# Shaping a minibinder against the TrpR-like protein YerC/YecD

A helical leucine lay at the heart of the binding site, with acidic residues to one side and a pair of phenylalanines further along the chain. It belonged to the target, the TrpR-like protein YerC/YecD from the Parcubacteria group.

Target sequence: MTNVSKVKTGSPDYKHASQELTQLISKLNKKTASVFINELFTESEKIMITKRFAAALLFNNNFSTYRTAIALGVSISTAQRIYKQYEAGQFDNLINCLSKKEKNEFVELIQDFILSKASSRARARFFNHALKIR

Starting minibinder, 88 residues in four helices: MLKELYEQAEKVEDGFEKTLALTVLDRIAASLKKEGIDPEEATLRDLYEAAKRQVEYYKKKGLKEAADYLEDVAAVLKKAVEAEEAAQ

Predicted complex (target, then binder):
């Protein structure tokens, strides 16, 4: 009985194709990288890759799993799984490709998004209670 | 004071309300650090002034809803400052 996963995962053809993809990625510039992402990935895949990368950056800026889940519209369990990967260092090289300024600008973009949603749902209720305004 | 606010915000039950509160506190902390004020030693007045700077930040970016929310937060902080000073 032939094991299909054994044939697929270990094949030299897969390894060669993977190396060719890596070579293509190494040749991209800003314009062609956008084309690459839009042509190779489905909309769903682009969303998930983006959220996964965003979560790693938010954890690097000390966001909790709960805040990250709310900010990115993912489940708590998804955020927890990515956090464990982040804590294990699985994103260290990707994070180090960004300058401190670029990391901060991304976090600020997320903060801007969160706060822009405040008008219909918030009335500074937390701050009134926490500061005991009478 | 800022530490106590973070601790209280973590206890908020509603996920979106908690996220809003924590995000405002992060913006305040960032504003304090930019002014050279240790967030752990910031006074209520320091928090109020930081909130006012964040109102201007969001007005400049054209994000009206964020600016309006931060203005409400600054107003609450102003009242807290006035109450604290009256008690002394």
């Amino acid at each position: 009985m032939t094991n299909v996963s054994k044939v697929k995962t270990g094949s030299p053809d897969y390894k060669h194709a993977s190396q060719e993809l890596t070579q293509l990625i190494s040749k991209l510039n800003k314009k062609t990288a956008s084309v690459f992402i839009n042509e190779l990935f489905t909309e769903s895949e682009k969303i998930m890759i983006t959220k996964r990368f965003a979560a790693a950056l938010l954890f690097n800026n000390n966001f909790s799993t709960y805040r990250t889940a709310i900010a990115l519209g993912v489940s708590i369990s998804t955020a927890q799984r990515i956090y464990k990967q982040y804590e294990a260092g699985q994103f260290d090289n990707l994070i180090n490709c960004l300058s401190k300024k670029e990391k901060n600008e991304f976090v600020e973009l997320i903060q801007d998004f969160i706060l822009s949603k405040a008008s219909s749902r918030a009335r500074a209720r937390f701050f009134n209670h926490a500061l005991k305004i009478r | 004071m800022l530490k106590e606010l973070y601790e209280q915000a973590e206890k908020v039950e509603d996920g979106f309300e908690k996220t809003l509160a924590l995000t405002v506190l992060d913006r305040i902390a960032a504003s304090l650090k930019k002014e050279g004020i240790d967030p752990e030693e910031a006074t209520l007045r320091d928090l109020y002034e930081a909130a006012k700077r964040q109102v201007e930040y969001y007005k400049k970016k054209g994000l009206k809803e964020a600016a309006d929310y931060l203005e409400d937060v600054a107003a609450v902080l102003k009242k807290a400052v006035e109450a604290e000073e009256a008690a002394q």

That leucine, target L115, met side chains from binder helices 2, 3 and 4. Each candidate introduced its swaps into the working design, meaning the best design up to that point. All structures and changes in binding were computed predictions, and none was checked by experiment.

## 1. Q8E + F16M + L70T

Q8E + F16M + L70T was predicted to be advantageous and became the working design. Binder E8 kept the glutamine's contacts with target F126 and A130. Binder M16 left target K117 and R121, and T70 let go of target L115. These losses hardly explained the gain, though new polar bonds from binder R27 and Y57 to target D112 may have contributed.

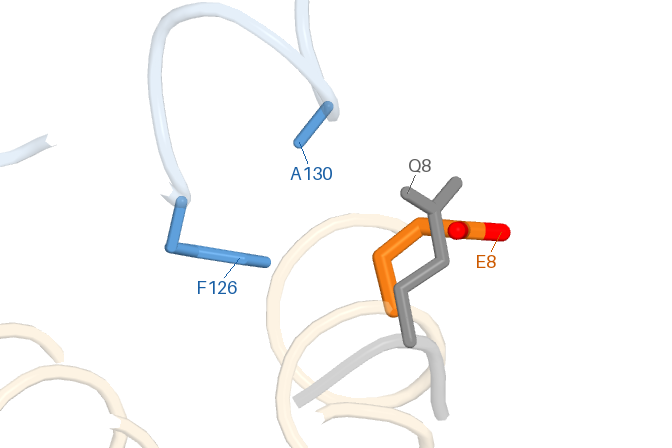
Q8E beside target F126 and A130, with the old side chain gray, the new one orange and target residues blue. In every panel, a dashed line is a polar contact in that particular model; the discussion ignores those that don't recur across predictions.

## 2. V24P + D72A

The prediction for V24P + D72A was damaging. Binder P24 still touched target L115 and F127, but proline lacks a backbone amide hydrogen and probably disturbed helix 2, where binder L20 lost target I114 and L115. On helix 4, D72A also removed a salt bridge to target R123.

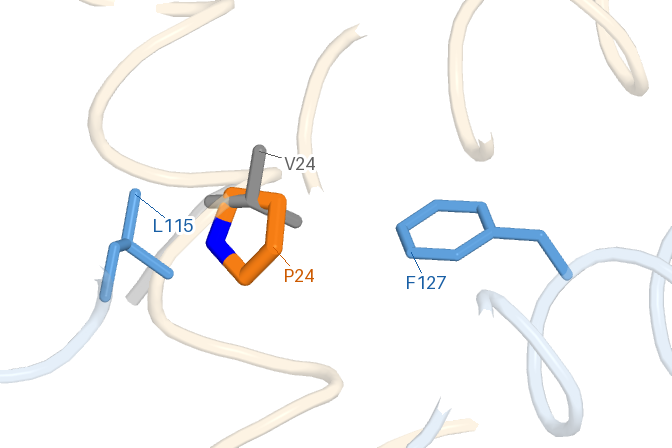
V24P with target L115 and F127.

## 3. T19L + T23L + V76Q

T19L + T23L + V76Q was predicted to be damaging. The helix 2 leucines reached further, binder L19 adding target A71 and I114, and binder L23 adding target F63. However, position 23 gave up its hydrogen bond to target R67, and the polar binder Q76 lost target F127. Those losses may have outweighed the extra hydrophobic contact.

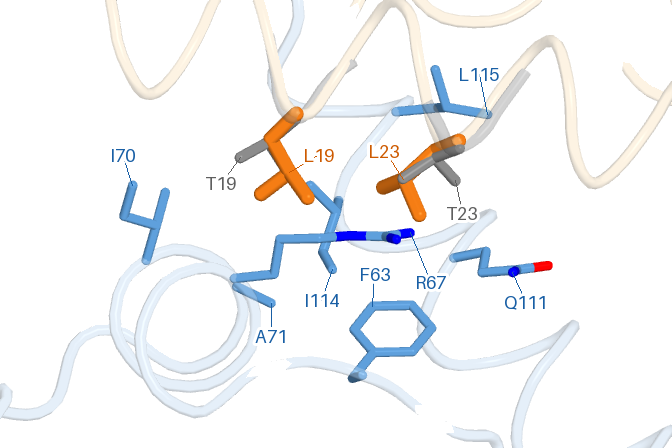
T19L and T23L among target F63, R67, I70, A71 and I114.

## 4. A9L + L20A + D72E

Together, A9L + L20A + D72E were predicted to do damage. Binder L20 had nestled against target I114, L115 and A118, which alanine only grazed, probably leaving that hydrophobic patch underfilled. D72E kept its charge yet lost the salt bridge to target R123, while binder L9 simply stayed on target F126.

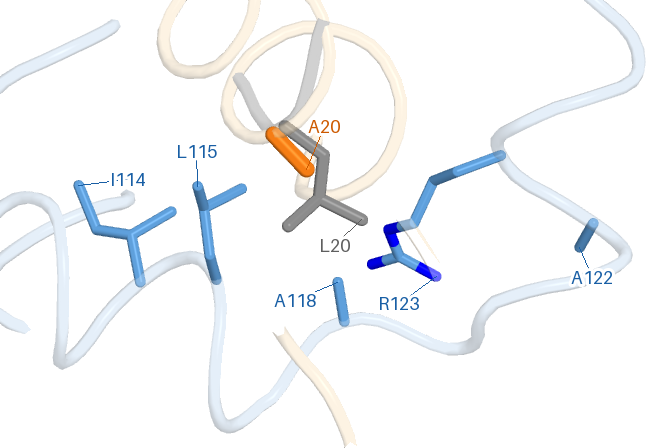
L20A facing target I114, L115 and A118.

## 5. R27Q + Y69F + K79L

R27Q + Y69F + K79L came out as damaging in the prediction. Binder position 27 traded salt bridges with target E108 and D112 for hydrogen bonds to target Q111 and D112. Without its hydroxyl, the binder's ring at 69 shifted from target L115 and A118 toward F126 and F127, and binder L79 lost target I133. Any of these could have been costly.

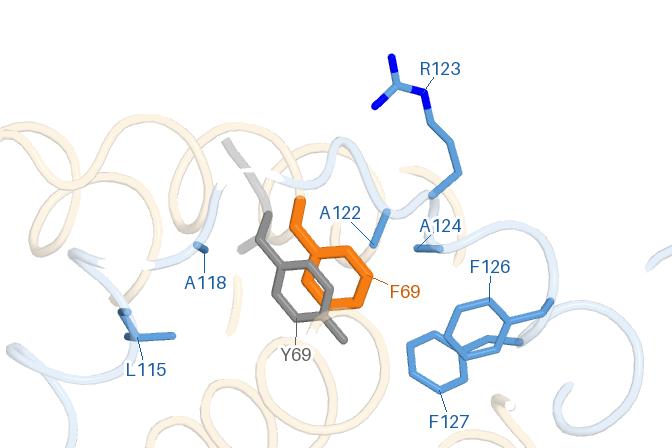
Y69F with target L115, A118, A122, F126 and F127.

## 6. E8I + E65D

E8I + E65D was predicted to be tolerated, with no clear change, so the working design stood. Binder I8 still met target F126 and A130, suggesting that this helix 1 position accepted varied chemistry. The shorter acid at binder position 65 remained against target S116.

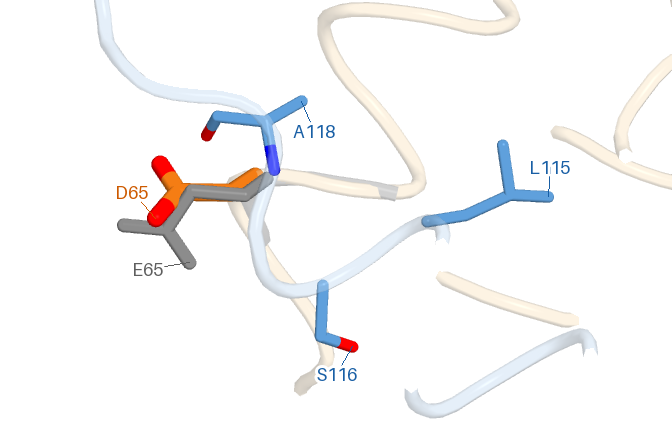
E65D near target L115, S116 and A118.

## 7. T19V + K79R

The pair T19V + K79R was predicted to be advantageous and was carried forward. Valine resembles threonine with a methyl in place of the hydroxyl, and binder V19 added target R67 and A71 to its contact with I70. On helix 4, binder R79 kept target I133 and gained a hydrogen bond to target N128. Either swap, or both, could have helped.

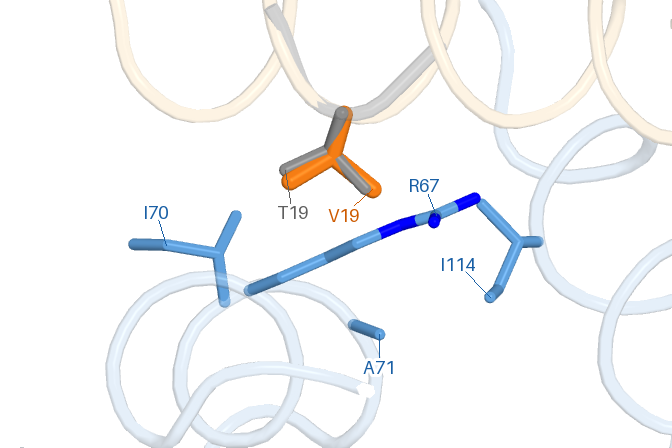
T19V beside target R67, I70, A71 and I114.

## 8. R27L + R79K

R27L + R79K was predicted to damage binding. Leucine at binder position 27 could not replace the salt bridges to target E108 and D112, and only brushed target Q111 and L115. Returning binder position 79 to lysine lost target N128 and I133. Both arginines went at once, so their contributions could not be separated.

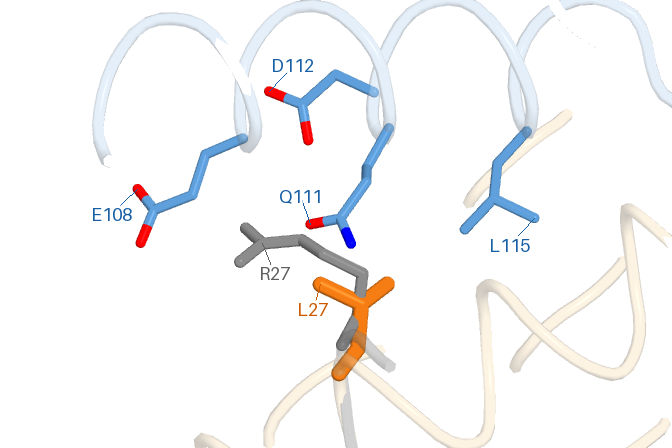
R27L with target E108, Q111, D112 and L115.

## 9. L25D + E65S + A66P

A damaging effect was predicted for L25D + E65S + A66P. Binder L25 had leaned on target F127, whereas aspartate, a poor partner for an aromatic face, made no lasting contact. Binder S65 kept target S116, and binder P66 touched it along with target L115, though proline may have strained helix 4.

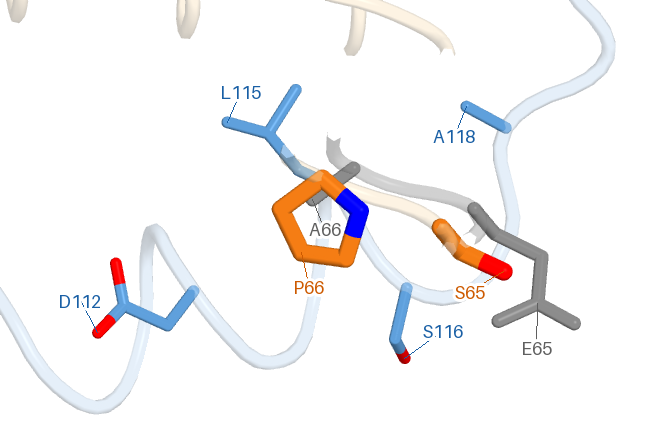
E65S and A66P near target D112, L115 and S116.

## 10. L22F + E65V

L22F + E65V was predicted to be damaging. Binder F22 lay against target R67 as leucine had, and binder V65 added target A118 to its contact with S116. These contacts offered little explanation, although elsewhere binder D26 lost its hydrogen bond to target Q111.

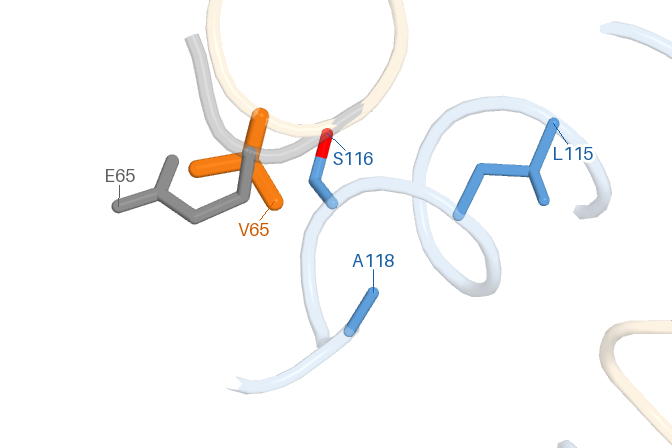
E65V beside target L115, S116 and A118.

## 11. A9P + R27Y

According to the prediction, A9P + R27Y was tolerated, but it brought no gain and was not kept. Binder P9 stayed on target F126. Binder Y27 gave up the arginine's salt bridges and settled against target L115. New bonds from binder Y57 and K61 to target E108 and E105, respectively, may have compensated, so arginine at 27 appeared replaceable in some settings.

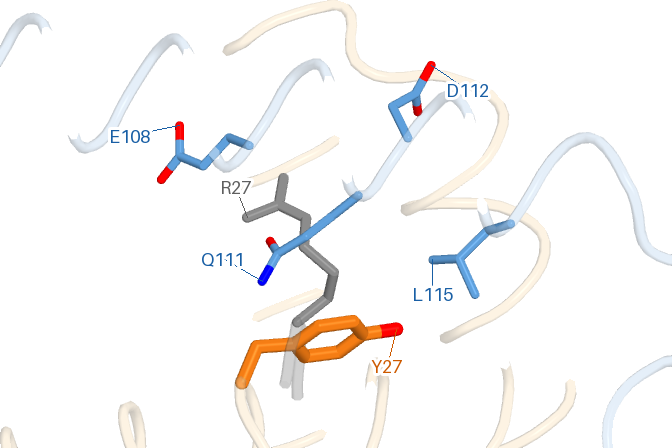
R27Y among target E108, Q111, D112 and L115.

## 12. K18A + A21Y + L22K

The helix 2 swaps K18A + A21Y + L22K were predicted to be damaging. Binder A18 lost a faint contact with target Y66, while binder Y21 kept target F126 and added R123. Binder K22 remained against target R67, placing like charges together, which was a plausible cost. Nearby, binder V19 lost target A71.

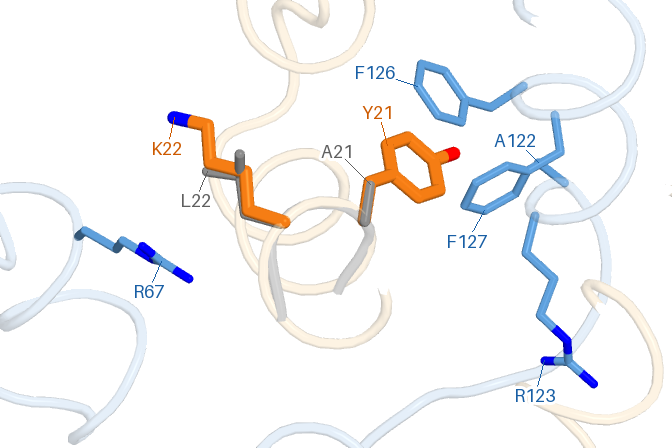
A21Y and L22K with target R67, R123 and F126.

## 13. A21V + Y57K

A21V + Y57K was predicted to be advantageous, and both swaps entered the working design. Binder V21 spanned target F126 and F127, where alanine had reached only F126. On helix 3, binder position 57 exchanged a hydrogen bond to target D112 for a salt bridge to target E108, which binder K61 also engaged. Fuller packing and charge pairing were both credible causes.

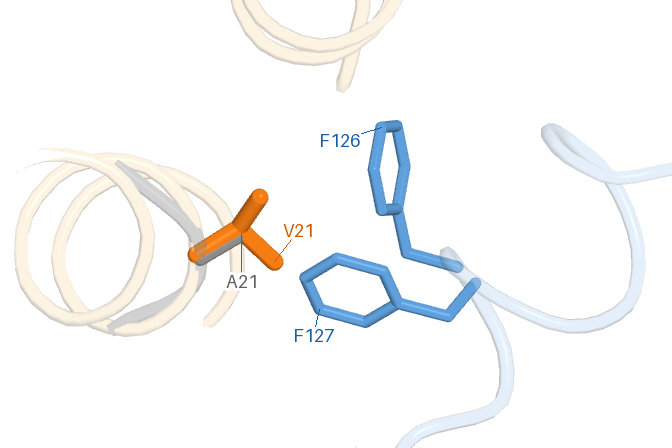
A21V against target F126 and F127.

## 14. D26N + L44S + D72E

D26N + L44S + D72E was predicted to be severely damaging. Binder D26 had formed a salt bridge with target R67 and a hydrogen bond with target Q111, and neutral asparagine kept neither. Binder S44 lost a marginal contact with target L131, while binder E72 gained a hydrogen bond to the backbone of target A124. The missing charge was a likely culprit, though L44S might also have weakened the fold.

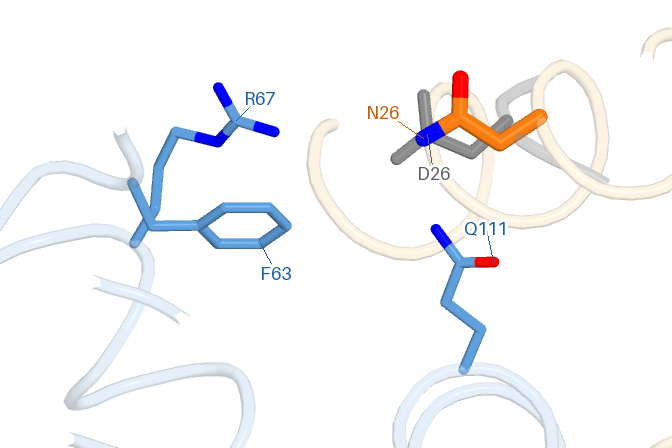
D26N near target F63, R67 and Q111.

## 15. E13D + E65F

For E13D + E65F, the predicted effect was damaging. Binder loop position 13 skimmed target Y66 before and after, and binder F65 met target S116 just as glutamate had. The contacts did not explain this result.

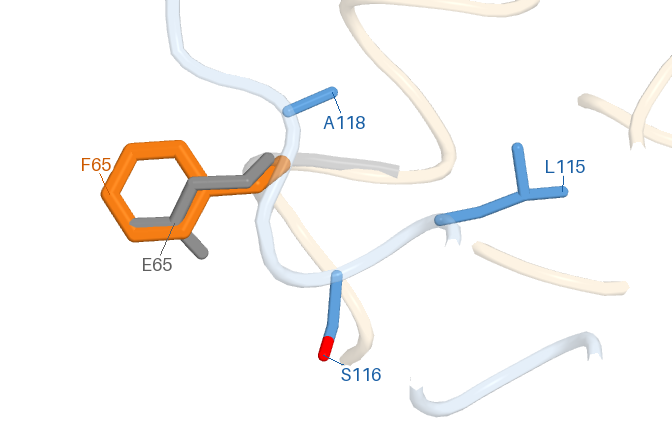
E65F with target L115, S116 and A118.

## 16. D26L + R27F

Heavy damage was predicted for D26L + R27F. Binder L26 rested on target F63 and R67, and binder F27 on target L115. Gone were the pair's salt bridges to target R67 and E108 and their hydrogen bonds to target Q111. Since an aromatic residue at 27 had been tolerated in candidate 11, suspicion fell more on losing the aspartate.

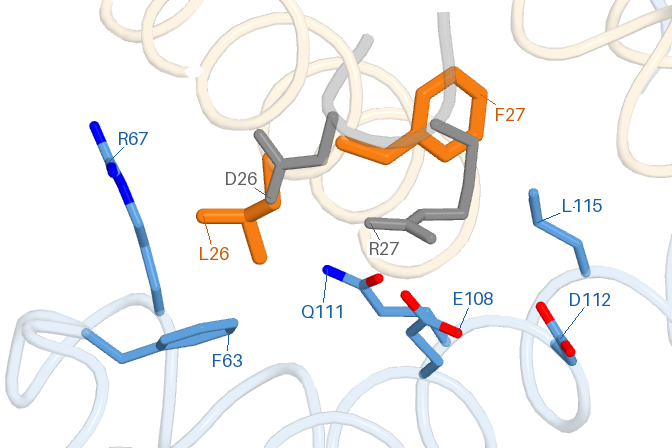
D26L and R27F among target F63, R67, E108, Q111 and L115.

## 17. Y58H + V73I

Y58H + V73I was predicted to be damaging. From helix 3, binder Y58 had hydrogen-bonded to target D112 and pressed against target L115. Histidine scarcely reached either, probably because it was too short. Binder I73 kept the valine's contact with target F127, making position 58 the likelier cause.

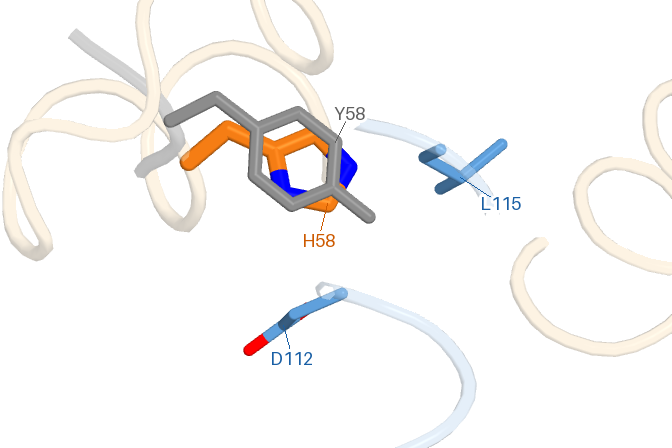
Y58H facing target D112 and L115.

## 18. A9Y + L20S + D26S

The combination A9Y + L20S + D26S was predicted to be strongly damaging. No reliable bound arrangement emerged, so the new contacts were unknown. Binder A9 had touched target F126, binder L20 the patch around target L115, and binder D26 target R67 and Q111. The serines plausibly removed a hydrophobic anchor and a charged one together.

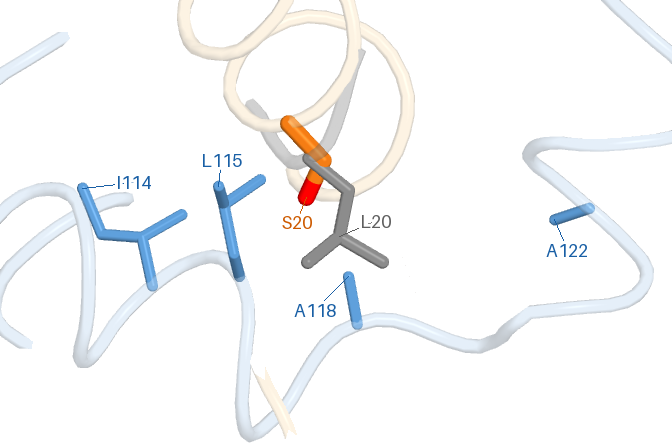
L20S with target I114, L115, A118 and A122.

## 19. T23Q + R27N

T23Q + R27N was predicted to be highly damaging. Binder Q23 kept target Q111, I114 and L115 and added a hydrogen bond to target R67. However, the short binder N27 lost target E108 and Q111, and binder D26 also lost its bond to Q111. The swaps may have jointly disrupted this polar network.

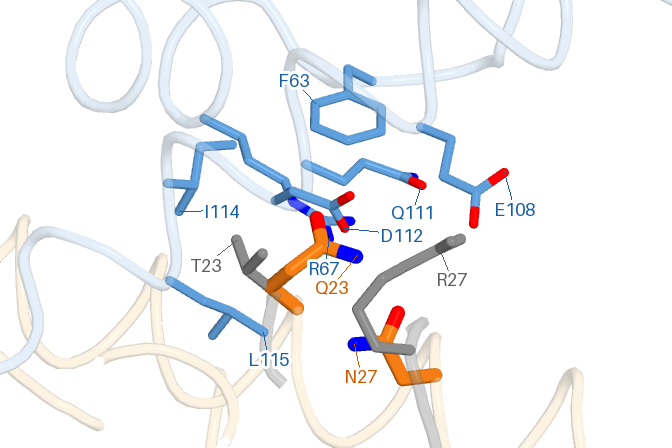
T23Q and R27N among target R67, E108, Q111, I114 and L115.

## The resulting design

Candidate 13 was the best overall and was predicted to be far better than the start. It carried Q8E + F16M + T19V + A21V + Y57K + L70T + K79R.

Final sequence: MLKELYEEAEKVEDGMEKVLVLTVLDRIAASLKKEGIDPEEATLRDLYEAAKRQVEKYKKKGLKEAADYTEDVAAVLKRAVEAEEAAQ

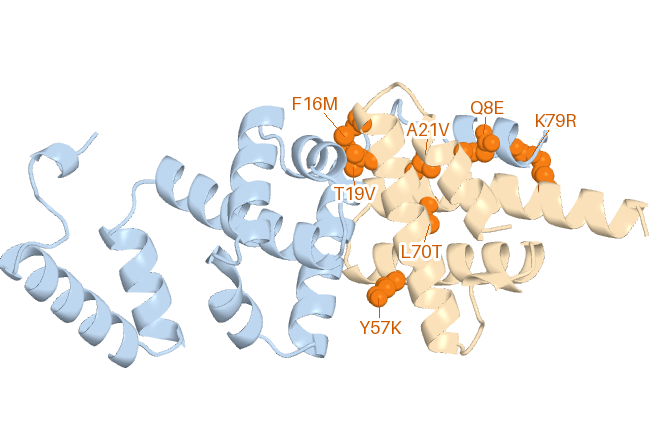
The final complex, with the target pale blue, the binder pale orange and side chains that differ from the start as orange spheres.

## What this target wanted from a binder

Because swaps always came in groups, preferences at single positions remained inferences.

The predictions favored a hydrophobic face of moderate bulk on binder helix 2: valine at 19 against target I70 and A71, leucine at 20 and threonine at 23 against target I114 and L115, and valine at 21 across target F126 and F127. Binder V24, L25, V73 and V76 further covered target F127, while binder Y69 lay over target L115 and A118.

Around that face, they favored complementary polar groups. The clearest was aspartate at binder position 26, paired with target R67 and Q111, since every candidate that replaced it fared far worse. Basic residues at binder positions 27, 57 and 61 suited the acidic patch of target E108 and D112, although tyrosine at 27 was tolerated once. Binder Y58 supplied both a ring for target L115 and a hydroxyl for target D112, and binder R79 reached target N128.

The predictions disfavored candidates that shortened binder L20 or Y58, enlarged T23, or put proline at 24, aspartate at 25 or lysine at 22. Candidates lacking an acid at binder position 65 also fared worse, for unclear reasons. Added hydrophobic contact generally did not make up for lost salt bridges and hydrogen bonds.